# Mutations in a nanobody designed against a TIGR02450 family Trp-rich protein

Target, a TIGR02450 family Trp-rich protein from Burkholderiaceae (possibly one domain): MPQDQNFVDVKKLHHSKWTAVTPIERQKHFMVVQVIVPEDGSPIRQVVIEAVLTRQQKTIEWRSLKSREHWRSGWS

Starting nanobody (numbered sequentially, not by an antibody scheme): QVQLVESVGGLVQPGDSLRLSCAASGPPRSFFATAWFRQVPGKEREFVSHIRWDGETGYADSVEGRFTISRDSAKRTVYLQMNTLAPEDTAAYYCAAAILFDVDGRRPGNYDSWGQGTLVTVSS

Predicted structure:
Amino acid sequence: MPQDQNFVDVKKLHHSKWTAVTPIERQKHFMVVQVIVPEDGSPIRQVVIEAVLTRQQKTIEWRSLKSREHWRSGWS
Amino acid sequence: QVQLVESVGGLVQPGDSLRLSCAASGPPRSFFATAWFRQVPGKEREFVSHIRWDGETGYADSVEGRFTISRDSAKRTVYLQMNTLAPEDTAAYYCAAAILFDVDGRRPGNYDSWGQGTLVTVSS
């Protein structure tokens, strides 16, 4: 349902802040540190997120940030 | 810890149908994706199908139009309906879940939990 999703503006992804609803390997706060721009000009699909405490990075599908079961916008 | 259990597979004739199920148990975590992979001895695991957190589905070219993935969230179960089976579909079928992150769903290394596998044999 659209009402059950976070609003995500793809143009504002870089440096956006996110809180994992369920901590991931005991890490709760993440930031988008890179937006991956496809060489062929296709729409942006992936971003790199970084766990604030450990600086561990992971490439993910940015659309999953819309999932309120998994993410909250901002650091809380 | 999350556990995945596939239904019993089977021995079928070419052209037959078979439905596999993958039931999750353990902590009630929402998955980013659930997928089916298959493996023939001596070869790498091959992507078959996935269903994502938002309901989007994907299929390997070799099965598209013949196989259908679906989910019953209340039962924490994902199904693979396999129609028009052919001898080349013979394999061990595995279900897998991406629990930690939403990653490329076609790569087996991106999945955090795996079932034990179930054998499907299509006679030649």

All structures and binding effects below came from computation, not measurement.

## Step 1: S30L, F32M, T34S, E56R

In the binder's CDR1, S30 hydrogen-bonded to target E69 and F32 lay against target S64 and H70. T34 (CDR1) and E56 (CDR2) had no steady contact. Versus the starting design, this variant was predicted to be the stronger binder, and it became the baseline.

The pose shifted. L30 traded the E69 hydrogen bond for packing against E69 and H70, and M32 added a backbone hydrogen bond to H70. Binder P27 and P28 reached target T22, and binder R29 formed a salt bridge with E69. A closer CDR1 fit may explain the gain.

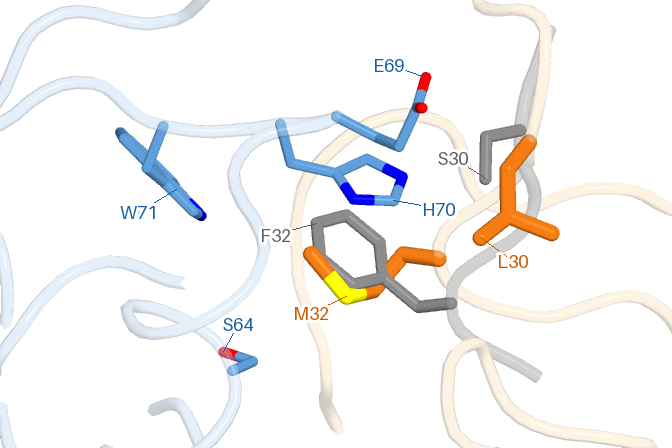
F32M and S30L near target S64, E69, H70 and W71, with old side chains gray, new ones orange and target residues blue. Each close-up shows one of several predicted models, with close polar atoms joined by dashes; only those that persist from model to model count as bonds in the text.

## Step 2: P28E, R52M, D102E, D112G

Binder P28 rested on target T22, while R52 (CDR2) and D112 (CDR3) grazed target E61 and I24, respectively. D102 (CDR3) paired backbones with E61 and touched target S64. In the baseline, these mutations seemed highly unfavorable to predicted binding.

E102 preserved its contacts, but the other new residues had none that lasted. Binder R29 lost its salt bridge, suggesting a disturbed CDR1.

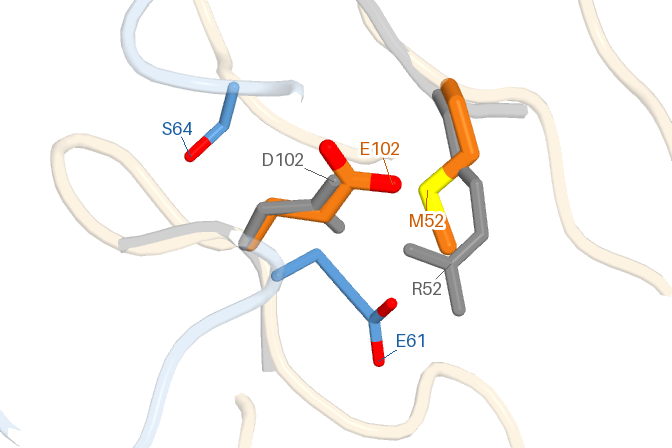
D102E and R52M near target E61 and S64.

## Step 3: P28L

Here the binder's P28, lying against target T22, was replaced alone. With P28L, the modelled hold on the target loosened greatly.

Neither L28 nor the neighboring P27 kept hold of T22, and binder L30 lost its packing with target H70. Proline's rigid ring may have held CDR1 in shape.

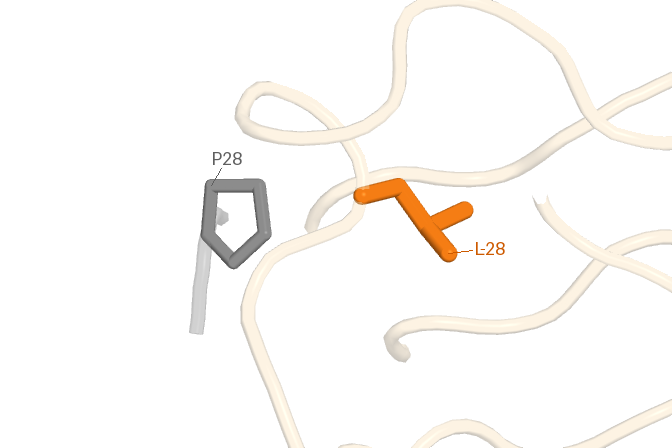
P28L, with the old binder laid onto the new pose and no target residue close enough to draw.

## Step 4: W53N, F101L

Binder W53 (CDR2) covered target S64 and S67, and F101 (CDR3) sat among target F30, I49, K58 and I60. The predicted effect of the pair was much weaker binding.

The variant could not be placed reliably. Both mutations shrank aromatic side chains, presumably sacrificing buried surface.

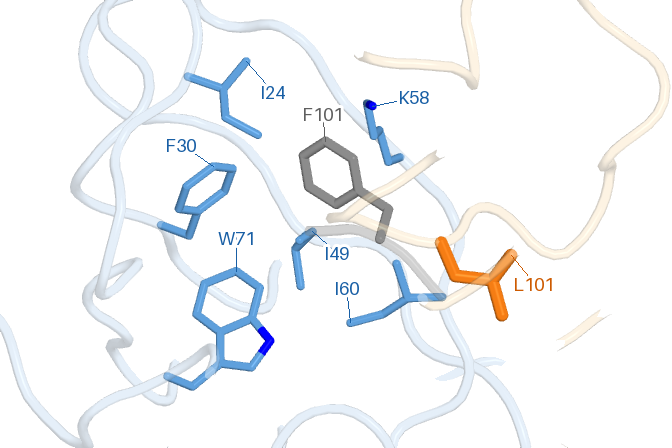
F101L among target I24, F30, I49, K58, I60 and W71.

## Step 5: I99L, V103R

In the binder's CDR3, I99 contacted target I24, and V103 only brushed target T59 and I60. Versus the baseline, this variant was computed to be the stronger binder, and it was carried forward.

L99 retained I24. R103 lay along target K58 and I60 and hydrogen-bonded to the T59 backbone. Its reach to this strand may have outweighed repulsion from K58, although I99L could also have contributed.

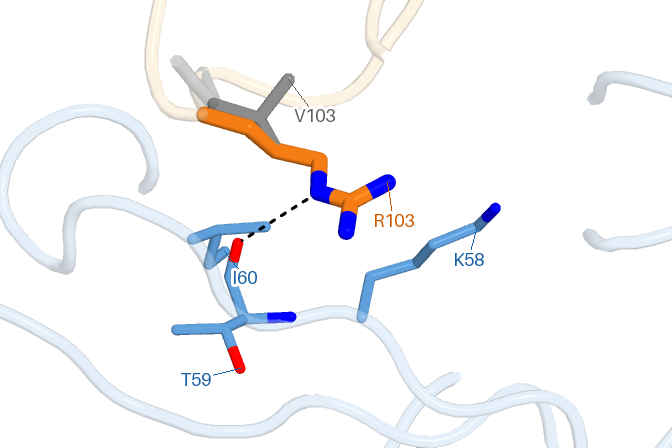
V103R beside target K58, T59 and I60.

## Step 6: L100F, D102W

Binder L100 nestled among target A20, I24, F30 and W71, while D102 paired backbones with target E61 and touched S64. These mutations appeared strongly unfavorable to computed binding.

F100 touched only target T22 and I24. W102 kept the backbone pairing and added a hydrogen bond to E61, but lost S64. The larger rings probably fitted poorly.

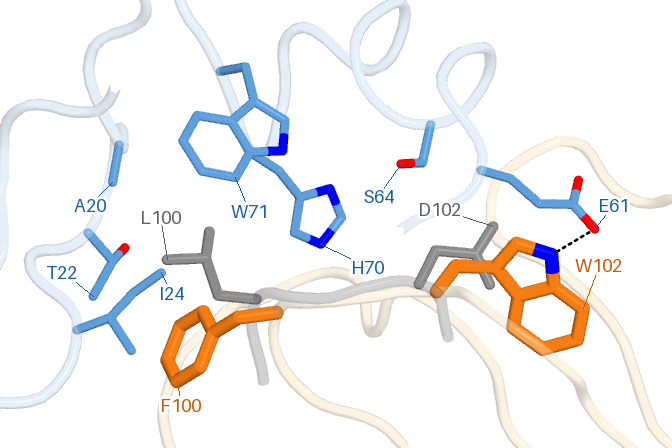
L100F and D102W near target A20, T22, I24, E61, S64 and W71.

## Step 7: L100N, F101I

Binder L100 and F101 together covered a largely nonpolar target patch that included I24, F30, I60 and W71. With both replaced, the predicted grip loosened sharply.

No dependable pose emerged. A polar amide and a smaller, branched side chain plausibly suited this patch poorly.

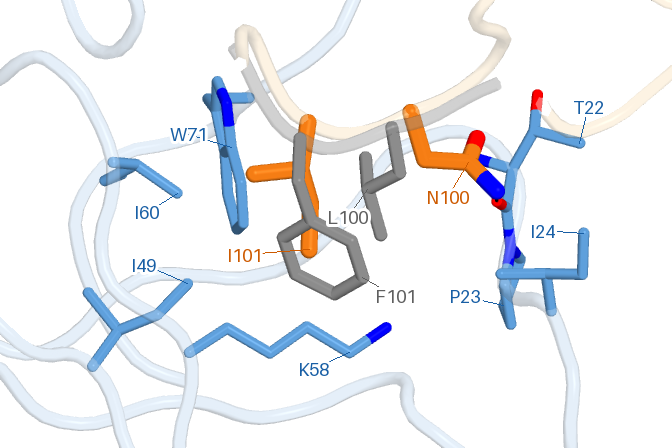
F101I and L100N near target I24, I49, K58, I60 and W71.

## Step 8: R29P, F101G

Binder R29 hydrogen-bonded to the backbone of target T22, and F101 contacted target F30, K58, I60 and W71. The expected effect was far weaker binding.

The binder's placement was uncertain. Proline cannot donate a hydrogen bond and glycine has no side chain to bury, so either could have been responsible.

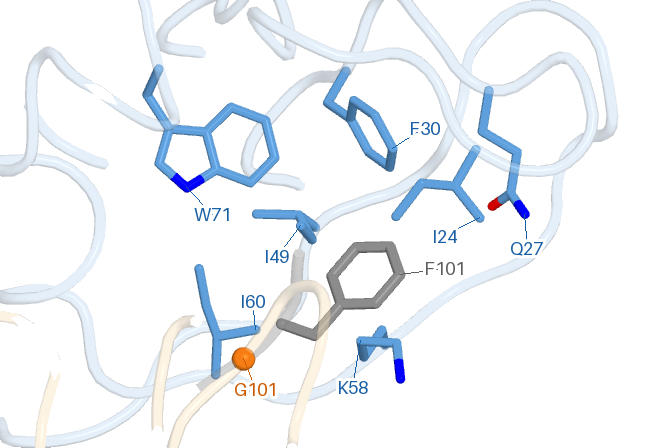
F101G near target I24, F30, I49, K58, I60 and W71.

## Step 9: M32F, R52E, F101I, D102S

Binder M32 touched target S64 and H70, and R52 by now formed a salt bridge with target E61. F101 occupied the nonpolar patch, with D102 alongside E61. Against the baseline, this variant was predicted to be much the weaker binder.

Its pose was unresolved. A second acid near E61 and the loss of the F101 ring were both plausible causes.

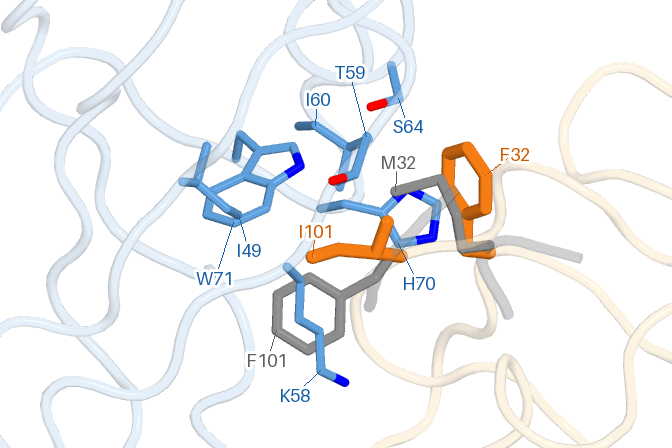
F101I and M32F near target I49, K58, I60, S64, H70 and W71.

## Step 10: F31G

The binder's F31 (CDR1) made only glancing contact with target H70. Placed in the baseline, F31G seemed very unfavorable to modelled binding.

No trustworthy pose was found. So slight a contact did not explain this; the ring may have supported the loop, or glycine may have made it too flexible.

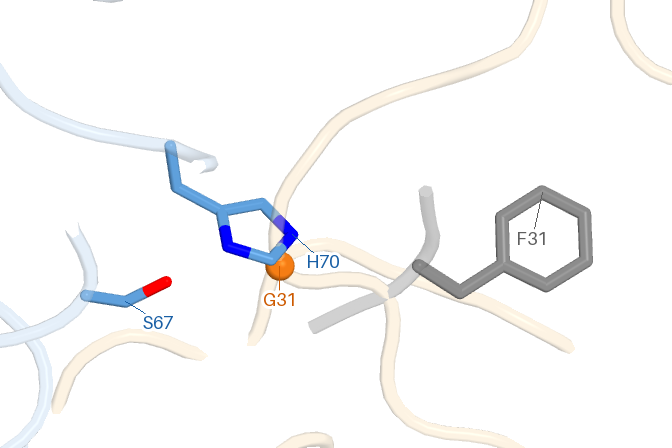
F31G near target S67 and H70, with the variant laid onto the earlier design's pose.

## Step 11: L30D, R56L, L99W, D102A

Binder L30 lay against target E69, R56 near the like-charged target R63, L99 against target I24, and D102 against target E61 and S64. With these mutations, the computed hold slackened greatly.

The complex could not be modelled with confidence. D30 may have repelled E69, or W99 may have crowded I24.

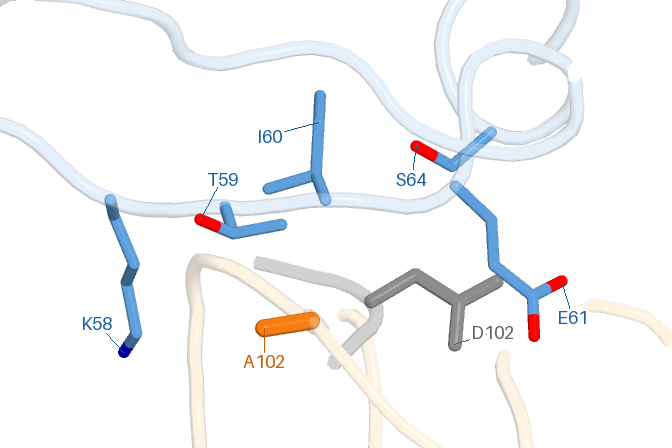
D102A near target K58, T59, I60, E61 and S64.

## Step 12: M32F, R52E, L99T, F101Y

Binder M32 contacted target S64 and H70, R52 paired with target E61, L99 touched target I24, and F101 filled the nonpolar patch. The computed result was much weaker binding.

The pose moved. F32 kept both neighbors, but E52 and T99 had no steady contact. Y101 met target I24, I49, K58 and I60 but not F30 or W71, and binder L100 left target A20 and F30. CDR3 was apparently less well seated.

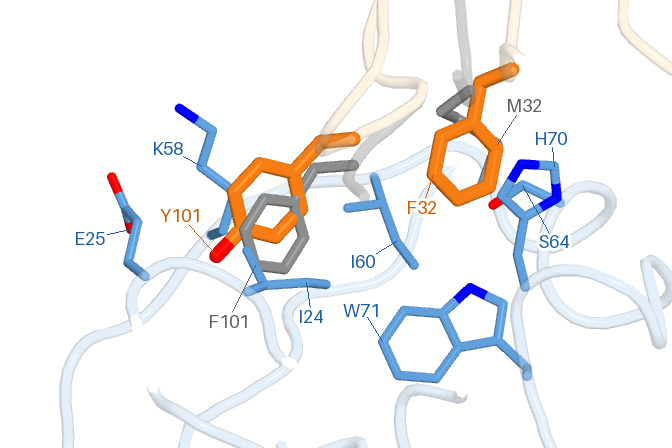
F101Y and M32F near target I24, K58, I60, S64, H70 and W71.

## Step 13: L30I, F31Y, R56W, F101Y

Binder L30 and F31 bordered target E69 and H70, R56 was near target R63, and F101 lay in the nonpolar patch. Relative to the baseline, this variant was expected to bind far more weakly.

It had no reliable pose. Burying a hydroxyl at position 101 may have been costly, but the other mutations could not be excluded.

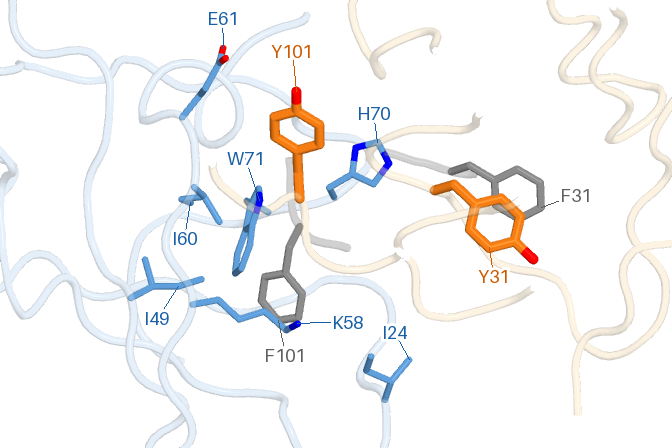
F101Y and F31Y near target I24, I49, K58, I60, H70 and W71.

## Step 14: L30S, W53N

Binder L30 touched target E69 and made a backbone hydrogen bond to H70, while W53 covered target S64 and S67. The pair seemed highly detrimental to predicted binding.

Placement was again uncertain. Serine at position 30 had been compatible with the starting pose, which cast suspicion on losing the broad W53 ring.

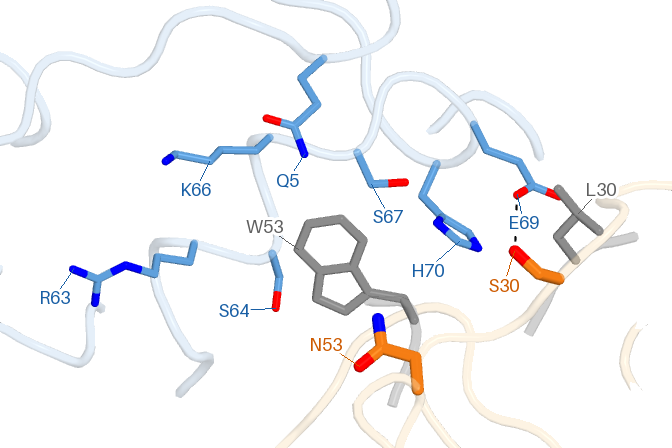
L30S and W53N near target R63, S64, K66, S67, E69 and H70.

## Step 15: D54Y

The binder's D54 (CDR2) had no lasting target contact. With D54Y, the modelled hold loosened.

Y54 found no partner either, and binder F101 gained target I49. The contacts did not explain the decline.

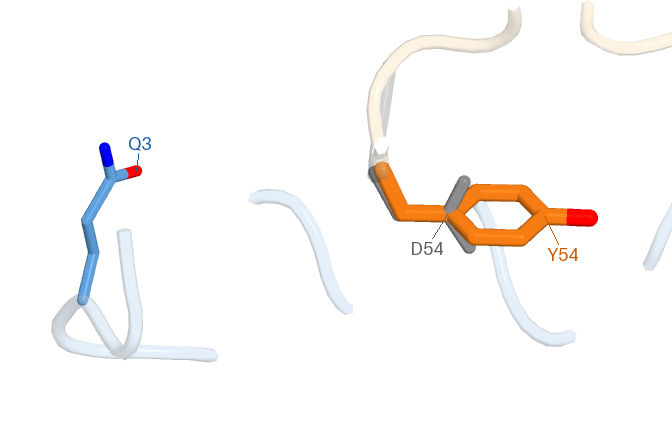
D54Y near target Q3.

## Step 16: R52K

The binder's R52 formed a salt bridge with target E61. The predicted effect of R52K was stronger binding, and this variant became the baseline.

K52 made no steady contact, so the reason was unclear, but the bridge was evidently dispensable. Lysine preserved the positive charge, unlike the methionine and glutamate tried earlier alongside other mutations.

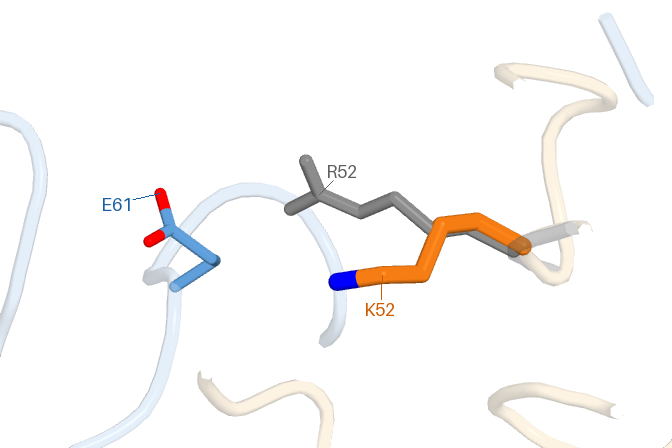
R52K near target E61.

## Step 17: M32F

Binder M32, resting on target S64 and H70, was reverted alone. Versus the baseline, the M32F variant was predicted to be the weaker binder.

F32 retained both contacts, but binder L99 lost target I24, and L100 lost target A20 and F30. Flexible methionine may have let CDR3 settle better than the rigid ring did.

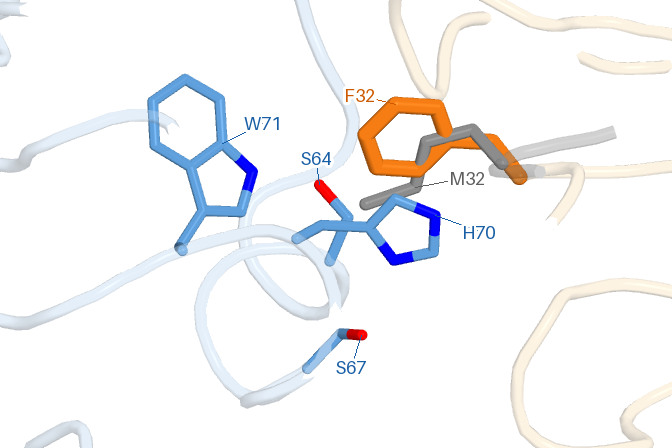
M32F near target S64, S67, H70 and W71.

## Final design and what the predictions favored

The best design came from step 16 and carried S30L, F32M, T34S, R52K, E56R, I99L and V103R. It had a confidently modelled interface and was predicted to bind far better than the start.

Final sequence: QVQLVESVGGLVQPGDSLRLSCAASGPPRLFMASAWFRQVPGKEREFVSHIKWDGRTGYADSVEGRFTISRDSAKRTVYLQMNTLAPEDTAAYYCAAALLFDRDGRRPGNYDSWGQGTLVTVSS

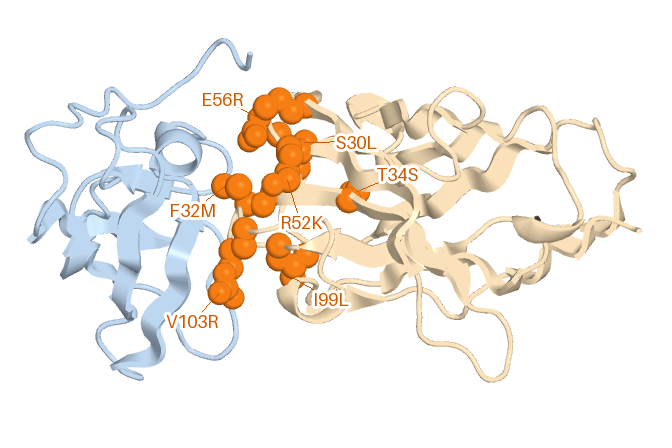
The final complex, with the target pale blue, the binder pale orange and side chains differing from the start as orange spheres.

The predictions favored a hydrophobic CDR3, with binder L99, L100 and F101 covering target A20, I24, F30, I49, I60 and W71. Every variant lacking F101 fared much worse, although it was never changed alone. Beside these, binder D102 paired backbones with target E61, and the long R103 reached the backbone of target T59.

Around target S64, S67, E69 and H70, the predictions favored leucine at binder position 30, flexible methionine at 32 and a broad tryptophan at 53. Away from the main contacts, they favored keeping P28, F31 and D54, with lysine at 52.

The clearest changes to avoid were P28L, F31G, D54Y and M32F, each unfavorable alone. Combined mutations also argued, less directly, against shrinking the aromatics at 53 and 101, placing polar or bulkier side chains at 99 and 100, and putting acids near target E61 or E69 through positions 52 and 30.